The target is an archaeal thioredoxin-dependent peroxiredoxin.

Target sequence: MLKEGDNVSFIDEIFPNLKGKWIILYFYPKDFTSGCTREAISFRDKYEKFKEMGVEIIGVSVDDAETHKKFKEKLNLPFNLYSDKSRTLVKKFGVENMGKARRSTFLINPERNIVSVWGRVNIDIHADEIIEKLKEVKKWE

Starting nanobody, numbered sequentially along the chain: EVQLVESGGGVVQPGGSLRLSCVASRIGYRIAVAAWYRQTPGNQRDWLATITEAGTAHYADSVKGRFTVSRDNAKNTVYLQMNSLRPEDTALYYCRDVFNGYWGQGTLVTVSS

Folding the sequences together gives this model.
Amino acid sequence: MLKEGDNVSFIDEIFPNLKGKWIILYFYPKDFTSGCTREAISFRDKYEKFKEMGVEIIGVSVDDAETHKKFKEKLNLPFNLYSDKSRTLVKKFGVENMGKARRSTFLINPERNIVSVWGRVNIDIHADEIIEKLKEVKKWE
Amino acid sequence: EVQLVESGGGVVQPGGSLRLSCVASRIGYRIAVAAWYRQTPGNQRDWLATITEAGTAHYADSVKGRFTVSRDNAKNTVYLQMNSLRPEDTALYYCRDVFNGYWGQGTLVTVSS
């Protein structure tokens, strides 16, 4: 698994529209499951706060693009989902588990250094704990 | 080692169109995320477009609306459709495998009257 301080500048070629922004890159096992649904909703509910902080969100799973489209539409998600069907991104981040993505989150700064890693996610508090981390590292009040 | 091979370059008049192709040399190799770049002599390679394995595309402002990146997974081929070509589009065009860092040798596009 990638660690704090690792550089992931290659993602600017994958998400060139996000260059210069902070990124929450969160990995999850599968669309439409209860845990993954709750996690996506918690990010949706805090999205405007993240946007105010200059942060964009990308969700990553191995589901195909059509499944992601349905999941995004069903939940009215304001952020994009990346289809990692080949597991290339999952493997690059070291979060593959039994052919799927392990629930994990990477906070990435504009220079594409990983600032924080959650290898275990408590869905109930996760969006809020990221906001608190961002306040600390950006000196946001 | 995988080599990427670009083709479809040539000479075209302003306002014309060309379609570039990119294939990997190894049978069965798949490019998960492909990007197109171009380069003029003495300058850095300029990013033009990216396409993911799912078909999601992004474009540089300089080519948006004129260029379309696409892929045919059955043929394991990535394309760049270039329309409304201008003399400023004259360059060596490269295909890139983003995850593995491979570059092709490039295909020359010349837009001149």
């Amino acid at each position: 698994m990638l660690k704090e301080g690792d550089n992931v500048s290659f993602i600017d070629e994958i998400f060139p529209n996000l260059k210069g922004k902070w990124i929450i890159l969160y990995f999850y096992p599968k669309d439409f499951t209860s845990g993954c649904t709750r996690e996506a909703i918690s990010f949706r509910d805090k999205y405007e706060k993240f946007k105010e902080m200059g942060v964009e969100i990308i969700g990553v799973s191995v589901d195909d693009a059509e499944t992601h489209k349905k999941f995004k539409e069903k939940l009215n998600l304001p952020f994009n989902l990346y289809s990692d069907k080949s597991r290339t991104l999952v493997k690059k981040f070291g979060v593959e588990n039994m052919g799927k993505a392990r629930r994990s989150t990477f906070l990435i700064n504009p220079e594409r250094n990983i600032v924080s890693v959650w290898g275990r996610v408590n869905i109930d508090i996760h969006a809020d704990e990221i906001i608190e981390k961002l306040k600390e590292v950006k000196k946001w009040e | 080692e995988v080599q990427l091979v670009e083709s479809g370059g040539g000479v075209v008049q302003p306002g014309g169109s060309l379609r570039l192709s990119c294939v990997a040399s190894r049978i069965g190799y798949r490019i998960a995320v492909a990007a197109w770049y171009r380069q003029t002599p003495g300058n850095q390679r300029d990013w033009l477009a990216t396409i993911t394995e799912a078909g999601t595309a992004h474009y540089a402002d300089s080519v948006k609306g004129r260029f379309t990146v696409s892929r045919d997974n059955a043929k394991n081929t990535v394309y760049l459709q270039m329309n409304s070509l201008r003399p400023e589009d004259t360059a060596l065009y490269y295909c890139r495998d983003v995850f593995n860092g491979y570059w092709g040798q490039g295909t020359l596009v010349t837009v001149s009257s």

All structures and outcomes here come from a predictive model rather than from measurement, and real binding may differ.

## Trial 1: Positions 54 and 58

What happens when the binder's CDR2 takes p.Ala54Gly and p.His58Phe together? In the starting design, which is the first baseline, Ala54 only grazes the target's Ala65 and Ser83, and His58 rests against target Pro16.

The variant ranks lower, and the baseline stays. Gly54 keeps the same faint contacts, while Phe58 reaches both Pro16 and Asn17. Elsewhere, binder Ala32 leaves target Thr88, and binder Glu53 trades its packing against Ser86 for packing against Ser83 and Asp84. Moving closer to that like-charged aspartate may be costly, but neither mutation can be singled out.

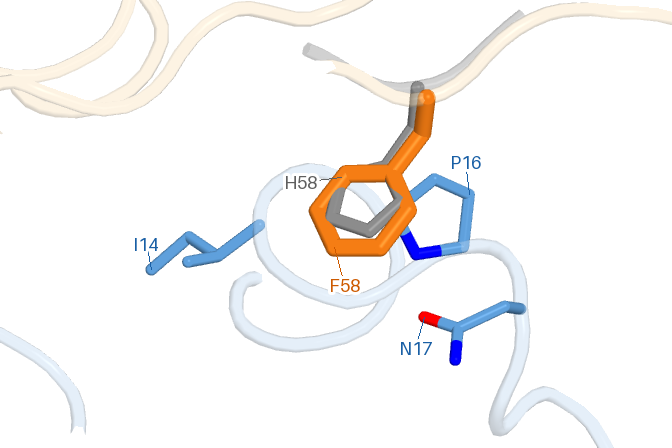
Close-up of p.His58Phe near target Ile14, Pro16 and Asn17, with the old side chain in gray, the new one in orange and target residues in blue. Throughout, dashed lines are the polar contacts of just the one model drawn; the discussion ignores those that don't recur across predictions.

## Trial 2: Positions 32 and 96

How does the binder respond to p.Ala32Ile with p.Arg96Asn? Ala32 in CDR1 touches target Thr88, and Arg96 in CDR3 lies against target Glu13 and forms a salt bridge with it.

The pair is predicted to impair binding severely and is dropped. The model cannot place the variant reliably, so its contacts are unknown. Asparagine is short and neutral and cannot replace the salt bridge, though crowding by isoleucine could also contribute.

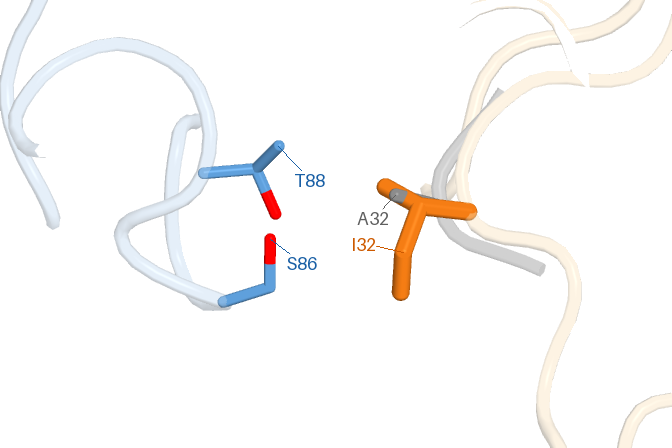
Close-up of p.Ala32Ile with target Ser86 and Thr88.

## Trial 3: Position 50

What does p.Thr50His do? The binder's Thr50, in CDR2, makes a hydrogen bond to the backbone of target Glu13.

This design ranks far below the baseline, and threonine stays. No dependable binding arrangement emerges. Histidine can form hydrogen bonds too, but its ring is probably too large to make this one from the same spot.

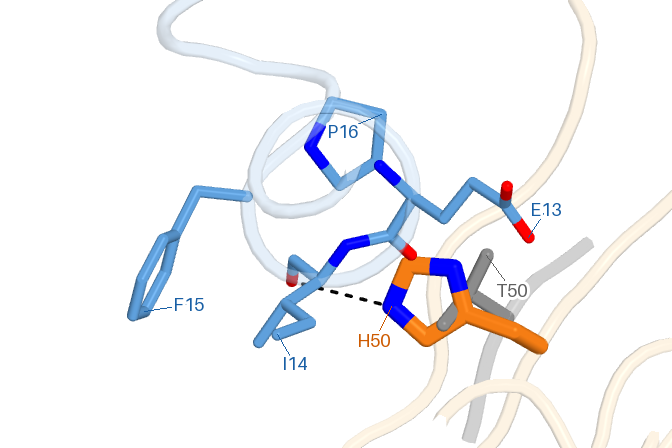
Close-up of p.Thr50His with target Glu13, Ile14, Phe15 and Pro16.

## Trial 4: Position 98

Val98, in the binder's CDR3, sits against target Glu13. What is the effect of p.Val98His?

The variant is predicted to bind much more weakly and is set aside. Its position on the target is uncertain. A polar ring might seem a good neighbor for glutamate, but binder Tyr37, Thr50 and Arg96 already surround Glu13, and there may be little room for one.

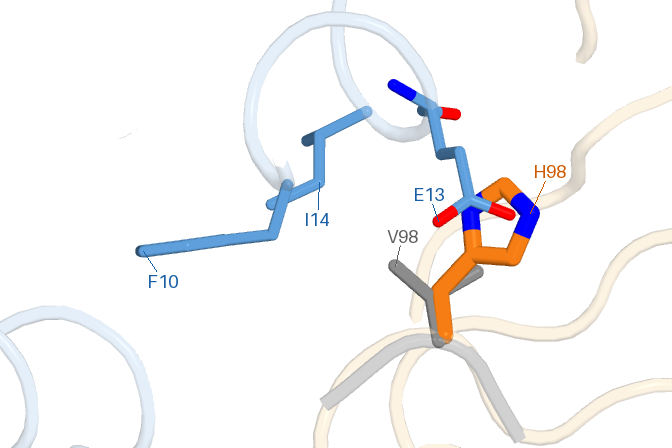
Close-up of p.Val98His, superimposed on the baseline's pose, with target Phe10, Glu13 and Ile14.

## Trial 5: Position 98

How does p.Val98Ile fare, with one carbon added to the binder valine that touches target Glu13?

It ranks far lower, so valine remains. The model again finds no trustworthy placement. Isoleucine keeps valine's branching and hydrophobic character, which suggests that this position is sensitive to size itself.

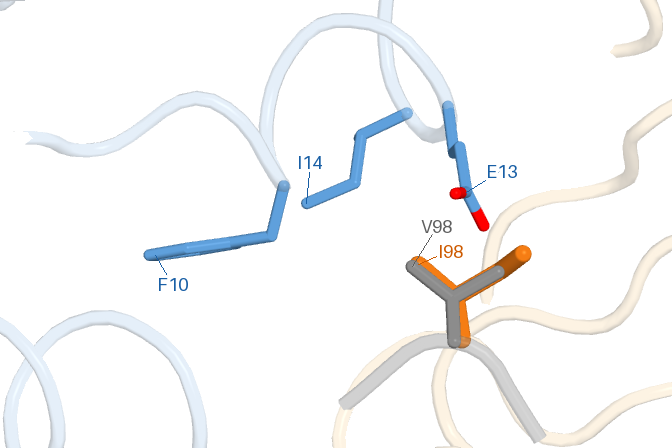
Close-up of p.Val98Ile with target Phe10, Glu13 and Ile14.

## Trial 6: Position 99

What follows from p.Phe99Trp in CDR3? The binder's Phe99 nestles among target Phe10, Ile14, Thr88, Leu89 and Lys92, and its backbone forms a hydrogen bond with Lys92.

Predicted binding is much weaker, and the mutation is discarded. The variant has no reliable docked position. This largely hydrophobic patch suits a nonpolar side chain, but tryptophan's fused rings probably overfill it.

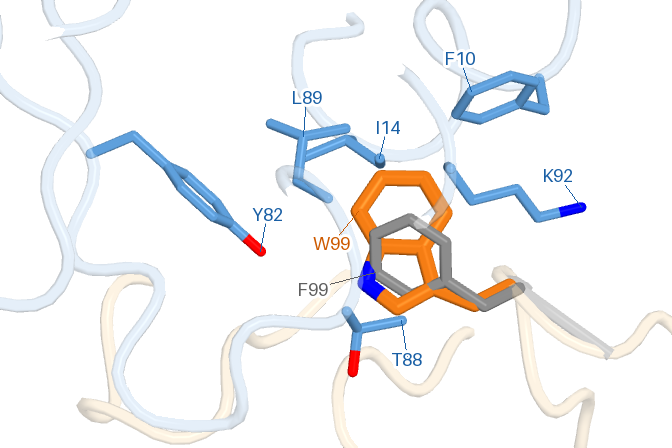
Close-up of p.Phe99Trp, superimposed on the baseline's pose, with target Phe10, Ile14, Tyr82, Thr88, Leu89 and Lys92.

## Trial 7: Position 99

What about p.Phe99Leu, which replaces the same binder ring among target Phe10, Ile14, Thr88, Leu89 and Lys92?

The variant is predicted to bind more tightly and becomes the baseline. Leu99 keeps the contacts with Phe10, Ile14, Thr88 and Leu89. It no longer presses against Lys92, although the backbone hydrogen bond survives. A smaller, more flexible hydrophobic side chain likely settles into the patch with less strain.

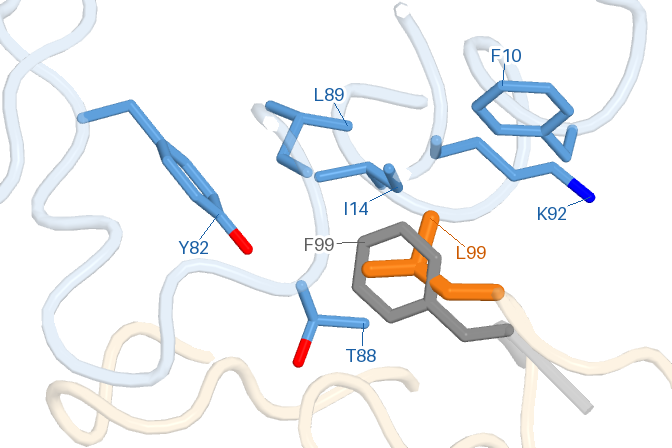
Close-up of p.Phe99Leu with target Phe10, Ile14, Tyr82, Thr88, Leu89 and Lys92.

## Trial 8: Position 32

How does p.Ala32Pro affect the binder's CDR1, where alanine meets target Thr88?

The design ranks lower, and alanine is retained. Pro32 still touches Thr88, but binder Val33 loses target Ile14, and binder His58 loses a contact that the baseline makes with target Asn17. Proline restricts the backbone, so it may reshape the loop and shift the binder slightly.

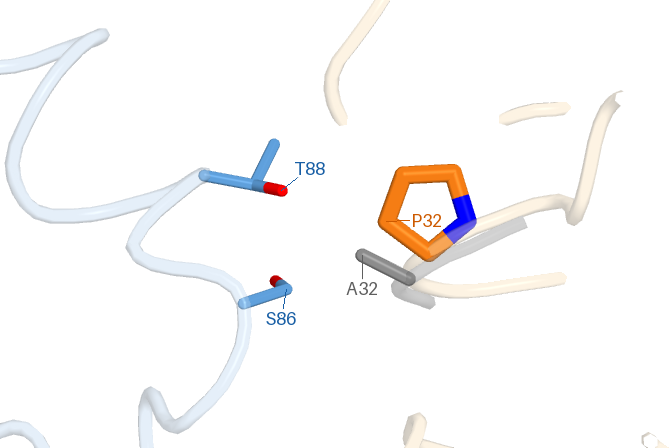
Close-up of p.Ala32Pro with target Ser86 and Thr88.

## Trial 9: Positions 57 and 100

Neither Ala57 in the binder's CDR2 nor Asn100 in its CDR3 has a steady contact with the target. What comes of p.Ala57Thr with p.Asn100Gly?

Together they are predicted to improve binding, and both join Leu99 in the baseline. The new residues make no lasting target contact either, so contacts do not explain the gain. Glycine might ease the backbone beside Leu99, or threonine might steady its strand, but the paired test cannot assign credit.

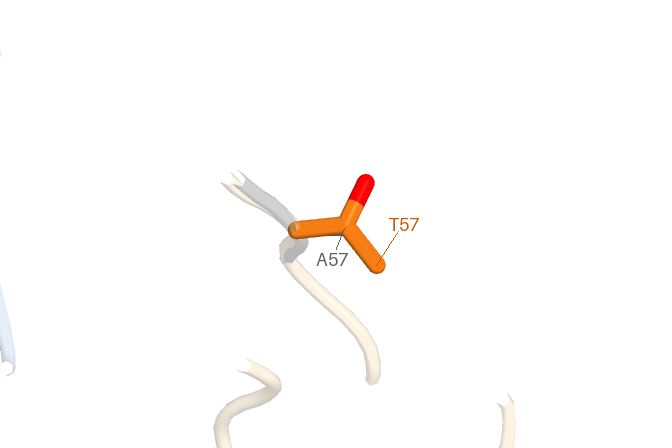
Close-up of p.Ala57Thr, with no target residue near enough to be drawn.

## Trial 10: Position 50

What is the result of p.Thr50Pro, at the binder threonine that hydrogen-bonds to the backbone of target Glu13?

The variant falls far below the baseline in rank and is not kept. Pro50 touches target Pro16, and binder Leu99 gains contact with target Lys92, but the hydrogen bond is gone. Proline has no donor to offer and may also distort the strand. The added packing appears to be poor compensation.

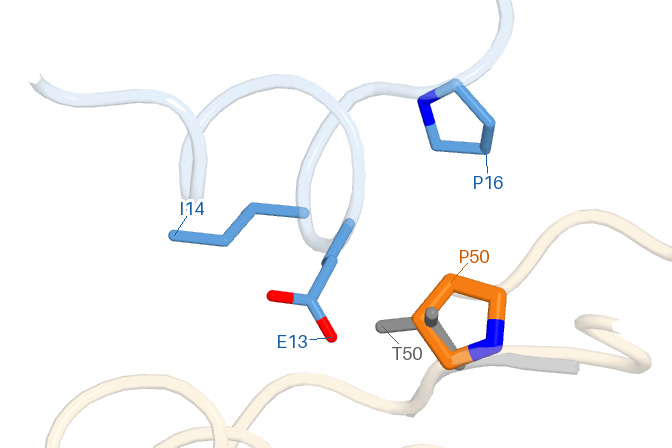
Close-up of p.Thr50Pro with target Glu13, Ile14 and Pro16.

## Trial 11: Position 53

The binder's Glu53, in CDR2, lies close to the like-charged target Asp84. It also hydrogen-bonds to the backbone of target Lys85 and Ser86 and to the Ser86 side chain, against which it rests. What does p.Glu53Thr do?

It is predicted to impair binding greatly, so glutamate stays. The model cannot settle on a complex. Threonine removes the charge repulsion, but it is probably too short to reach the loop's hydrogen-bond donors, which seem to matter more.

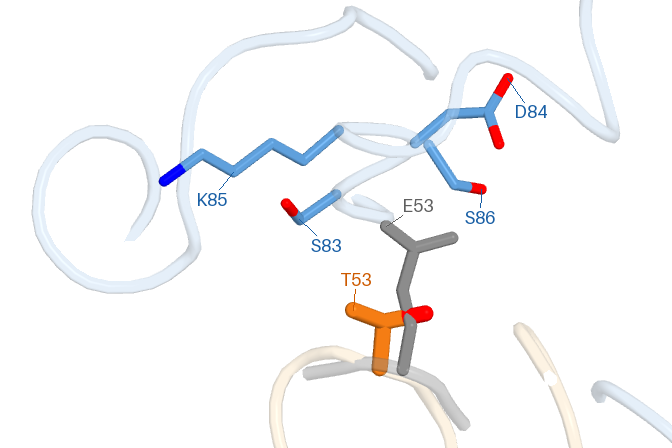
Close-up of p.Glu53Thr with target Ser83, Asp84, Lys85 and Ser86.

## Trial 12: Positions 50 and 58

How do p.Thr50Ile and p.His58Met perform together? Binder Thr50 bonds to the backbone of target Glu13, and binder His58 lies against target Pro16 and Asn17.

The pair ranks much lower and is left behind. Met58 preserves the histidine's contacts, Ile50 touches target Ile14 but makes no hydrogen bond, and binder Leu99 picks up target Lys92. Losing the threonine hydroxyl is a plausible cause, in line with the other substitutions at position 50, although methionine may share the blame.

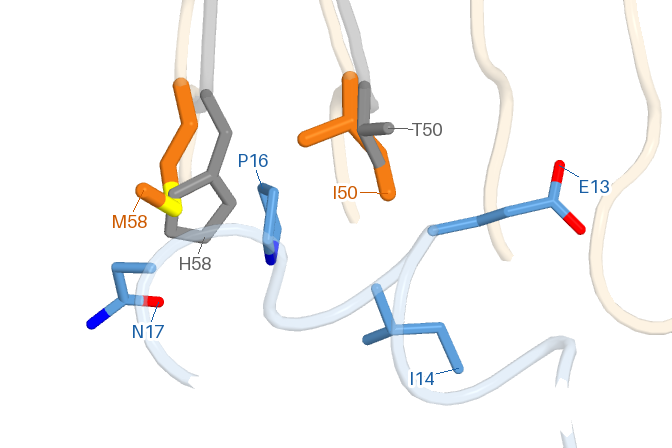
Close-up of p.Thr50Ile and p.His58Met with target Glu13, Ile14, Pro16 and Asn17.

## Trial 13: Positions 32 and 33

What happens when CDR1 takes p.Ala32Glu and p.Val33Thr? Binder Ala32 contacts target Thr88, and binder Val33 contacts target Ile14.

The variant is predicted to bind far more weakly, and the baseline is unchanged. No credible pose is found. Both mutations put polar groups where small nonpolar side chains meet the target, and either could be costly to bury without a partner.

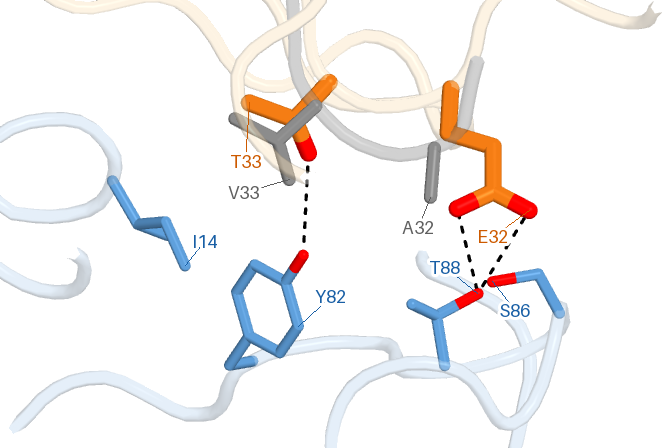
Close-up of p.Ala32Glu and p.Val33Thr with target Ile14, Tyr82, Ser86 and Thr88.

## Trial 14: Position 98

With Leu99 and Gly100 now following it in the binder, how does p.Val98Ile fare? The valine still rests against target Glu13.

The design ranks far lower and is not adopted. This time a pose is resolved, with Ile98 touching both Glu13 and Ile14. The contacts alone do not explain the drop, though the extra bulk may strain a close fit.

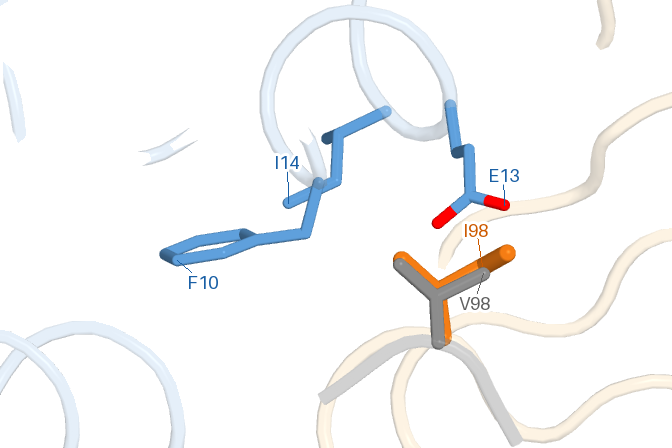
Close-up of p.Val98Ile with target Phe10, Glu13 and Ile14.

## Trial 15: Position 98

What does p.Val98Ala do, shortening the binder side chain that meets target Glu13?

A large loss of binding is predicted, and valine is kept. Ala98 still touches Glu13, but binder Arg96 stops packing against that glutamate, and binder Leu99 exchanges target Leu89 for Lys92. Valine seems to brace its CDR3 neighbors, with alanine too small to do so and isoleucine and histidine too large.

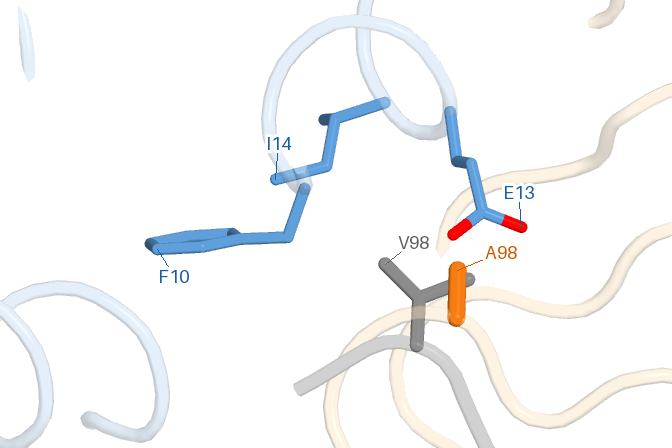
Close-up of p.Val98Ala with target Phe10, Glu13 and Ile14.

## Trial 16: Positions 98 and 99

How does p.Val98Ala behave alongside p.Leu99Asn? Binder Val98 touches target Glu13, while binder Leu99 sits among target Phe10, Ile14, Thr88 and Leu89 and bonds through its backbone to Lys92.

The combination ranks far lower, and neither mutation is carried forward. The model gives no reliable picture of the complex. Asparagine resembles leucine in size, but its polar amide is probably ill suited to this patch. Since alanine alone already causes a large drop, asparagine's share is uncertain.

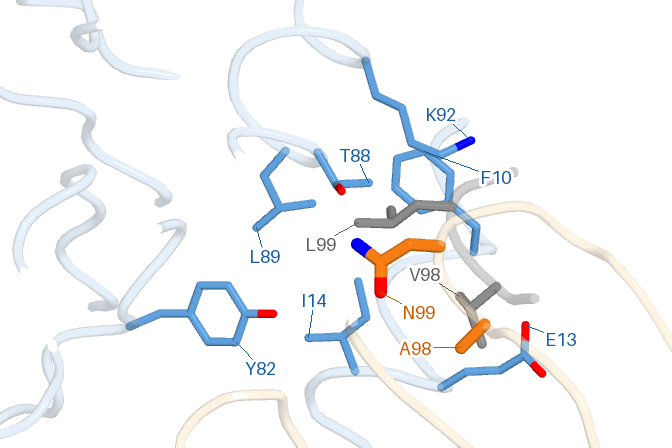
Close-up of p.Val98Ala and p.Leu99Asn with target Phe10, Glu13, Ile14, Tyr82, Thr88, Leu89 and Lys92.

## Trial 17: Position 52

The binder's Thr52, in CDR2, touches target Tyr82. What is the effect of p.Thr52His?

It is predicted to improve binding, and His52 enters the baseline. The histidine keeps the Tyr82 contact, adds packing against target Ile14 and Phe15, and hydrogen-bonds to the backbone of Ile14. Its ring likely fills space that threonine leaves open, while bringing a donor within reach of the backbone carbonyl.

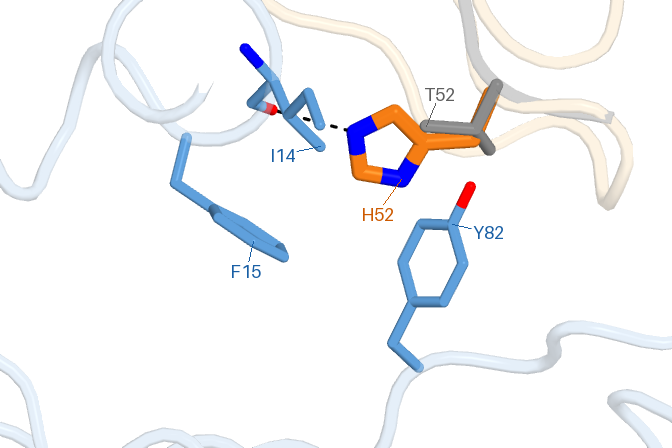
Close-up of p.Thr52His with target Ile14, Phe15 and Tyr82.

## Trial 18: Position 98

With His52 in the binder, what comes of p.Val98Ile, at the valine that contacts target Glu13?

The variant ranks lower, though by a smaller margin than in the earlier tests of this mutation, and valine stays. Ile98 touches Glu13 and Ile14, while binder Arg96 loses its packing against Glu13. The extra carbon may nudge the arginine aside, consistent with a position that needs a precise size.

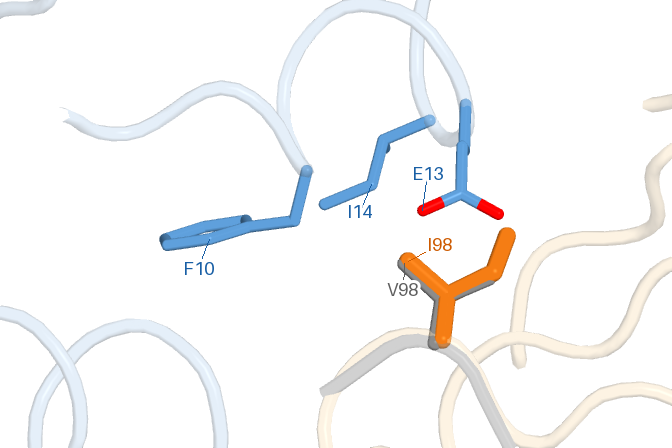
Close-up of p.Val98Ile with target Phe10, Glu13 and Ile14.

## The resulting design

The best design is the one from trial 17, carrying p.Thr52His, p.Ala57Thr, p.Phe99Leu and p.Asn100Gly. It ranks far higher than the starting nanobody, and its interface is predicted with confidence.

Final sequence: EVQLVESGGGVVQPGGSLRLSCVASRIGYRIAVAAWYRQTPGNQRDWLATIHEAGTTHYADSVKGRFTVSRDNAKNTVYLQMNSLRPEDTALYYCRDVLGGYWGQGTLVTVSS

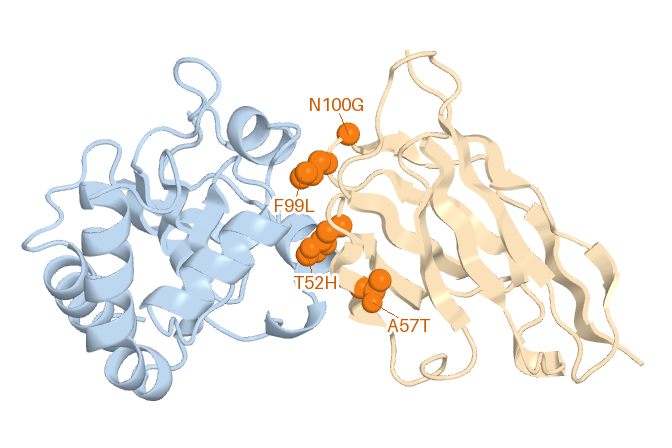
The whole final complex, with the target in pale blue, the binder in pale orange and the side chains that differ from the start as orange spheres.

## What this target wants from a binder

The predictions favor a closely fitted set of partners for target Glu13. Binder Arg96 supplies a salt bridge, framework Tyr37 a hydrogen bond, and Thr50 a small donor for the glutamate's backbone. Binder position 98 does best with valine, as both larger and smaller replacements rank lower.

For the target patch of Phe10, Ile14, Thr88 and Leu89, the model prefers a medium-sized aliphatic residue at binder position 99, with leucine ahead of phenylalanine and tryptophan far behind. Small, nonpolar Ala32 and Val33 flank it, meeting target Thr88 and Ile14.

In CDR2, the predictions favor histidine at position 52, which fits against target Ile14, Phe15 and Tyr82 and bonds to the Ile14 backbone. They also favor glutamate at 53 for its hydrogen bonds to target Ser86, despite nearby Asp84. Binder His58 and framework Trp47 cover target Pro16, though neither is tested alone. Thr57 and Gly100 are favored as a pair, without steady target contact.

The results argue against extra bulk at binder positions 50, 98 and 99, against proline at 32 or 50, and against giving up the hydrogen bonds at 50 and 53. Polar replacements at the nonpolar contacts also look unfavorable, although that evidence comes mostly from paired mutations. Added contacts alone do not make a design rank higher, and the predictions favor side chains that fit while leaving their neighbors' interactions intact.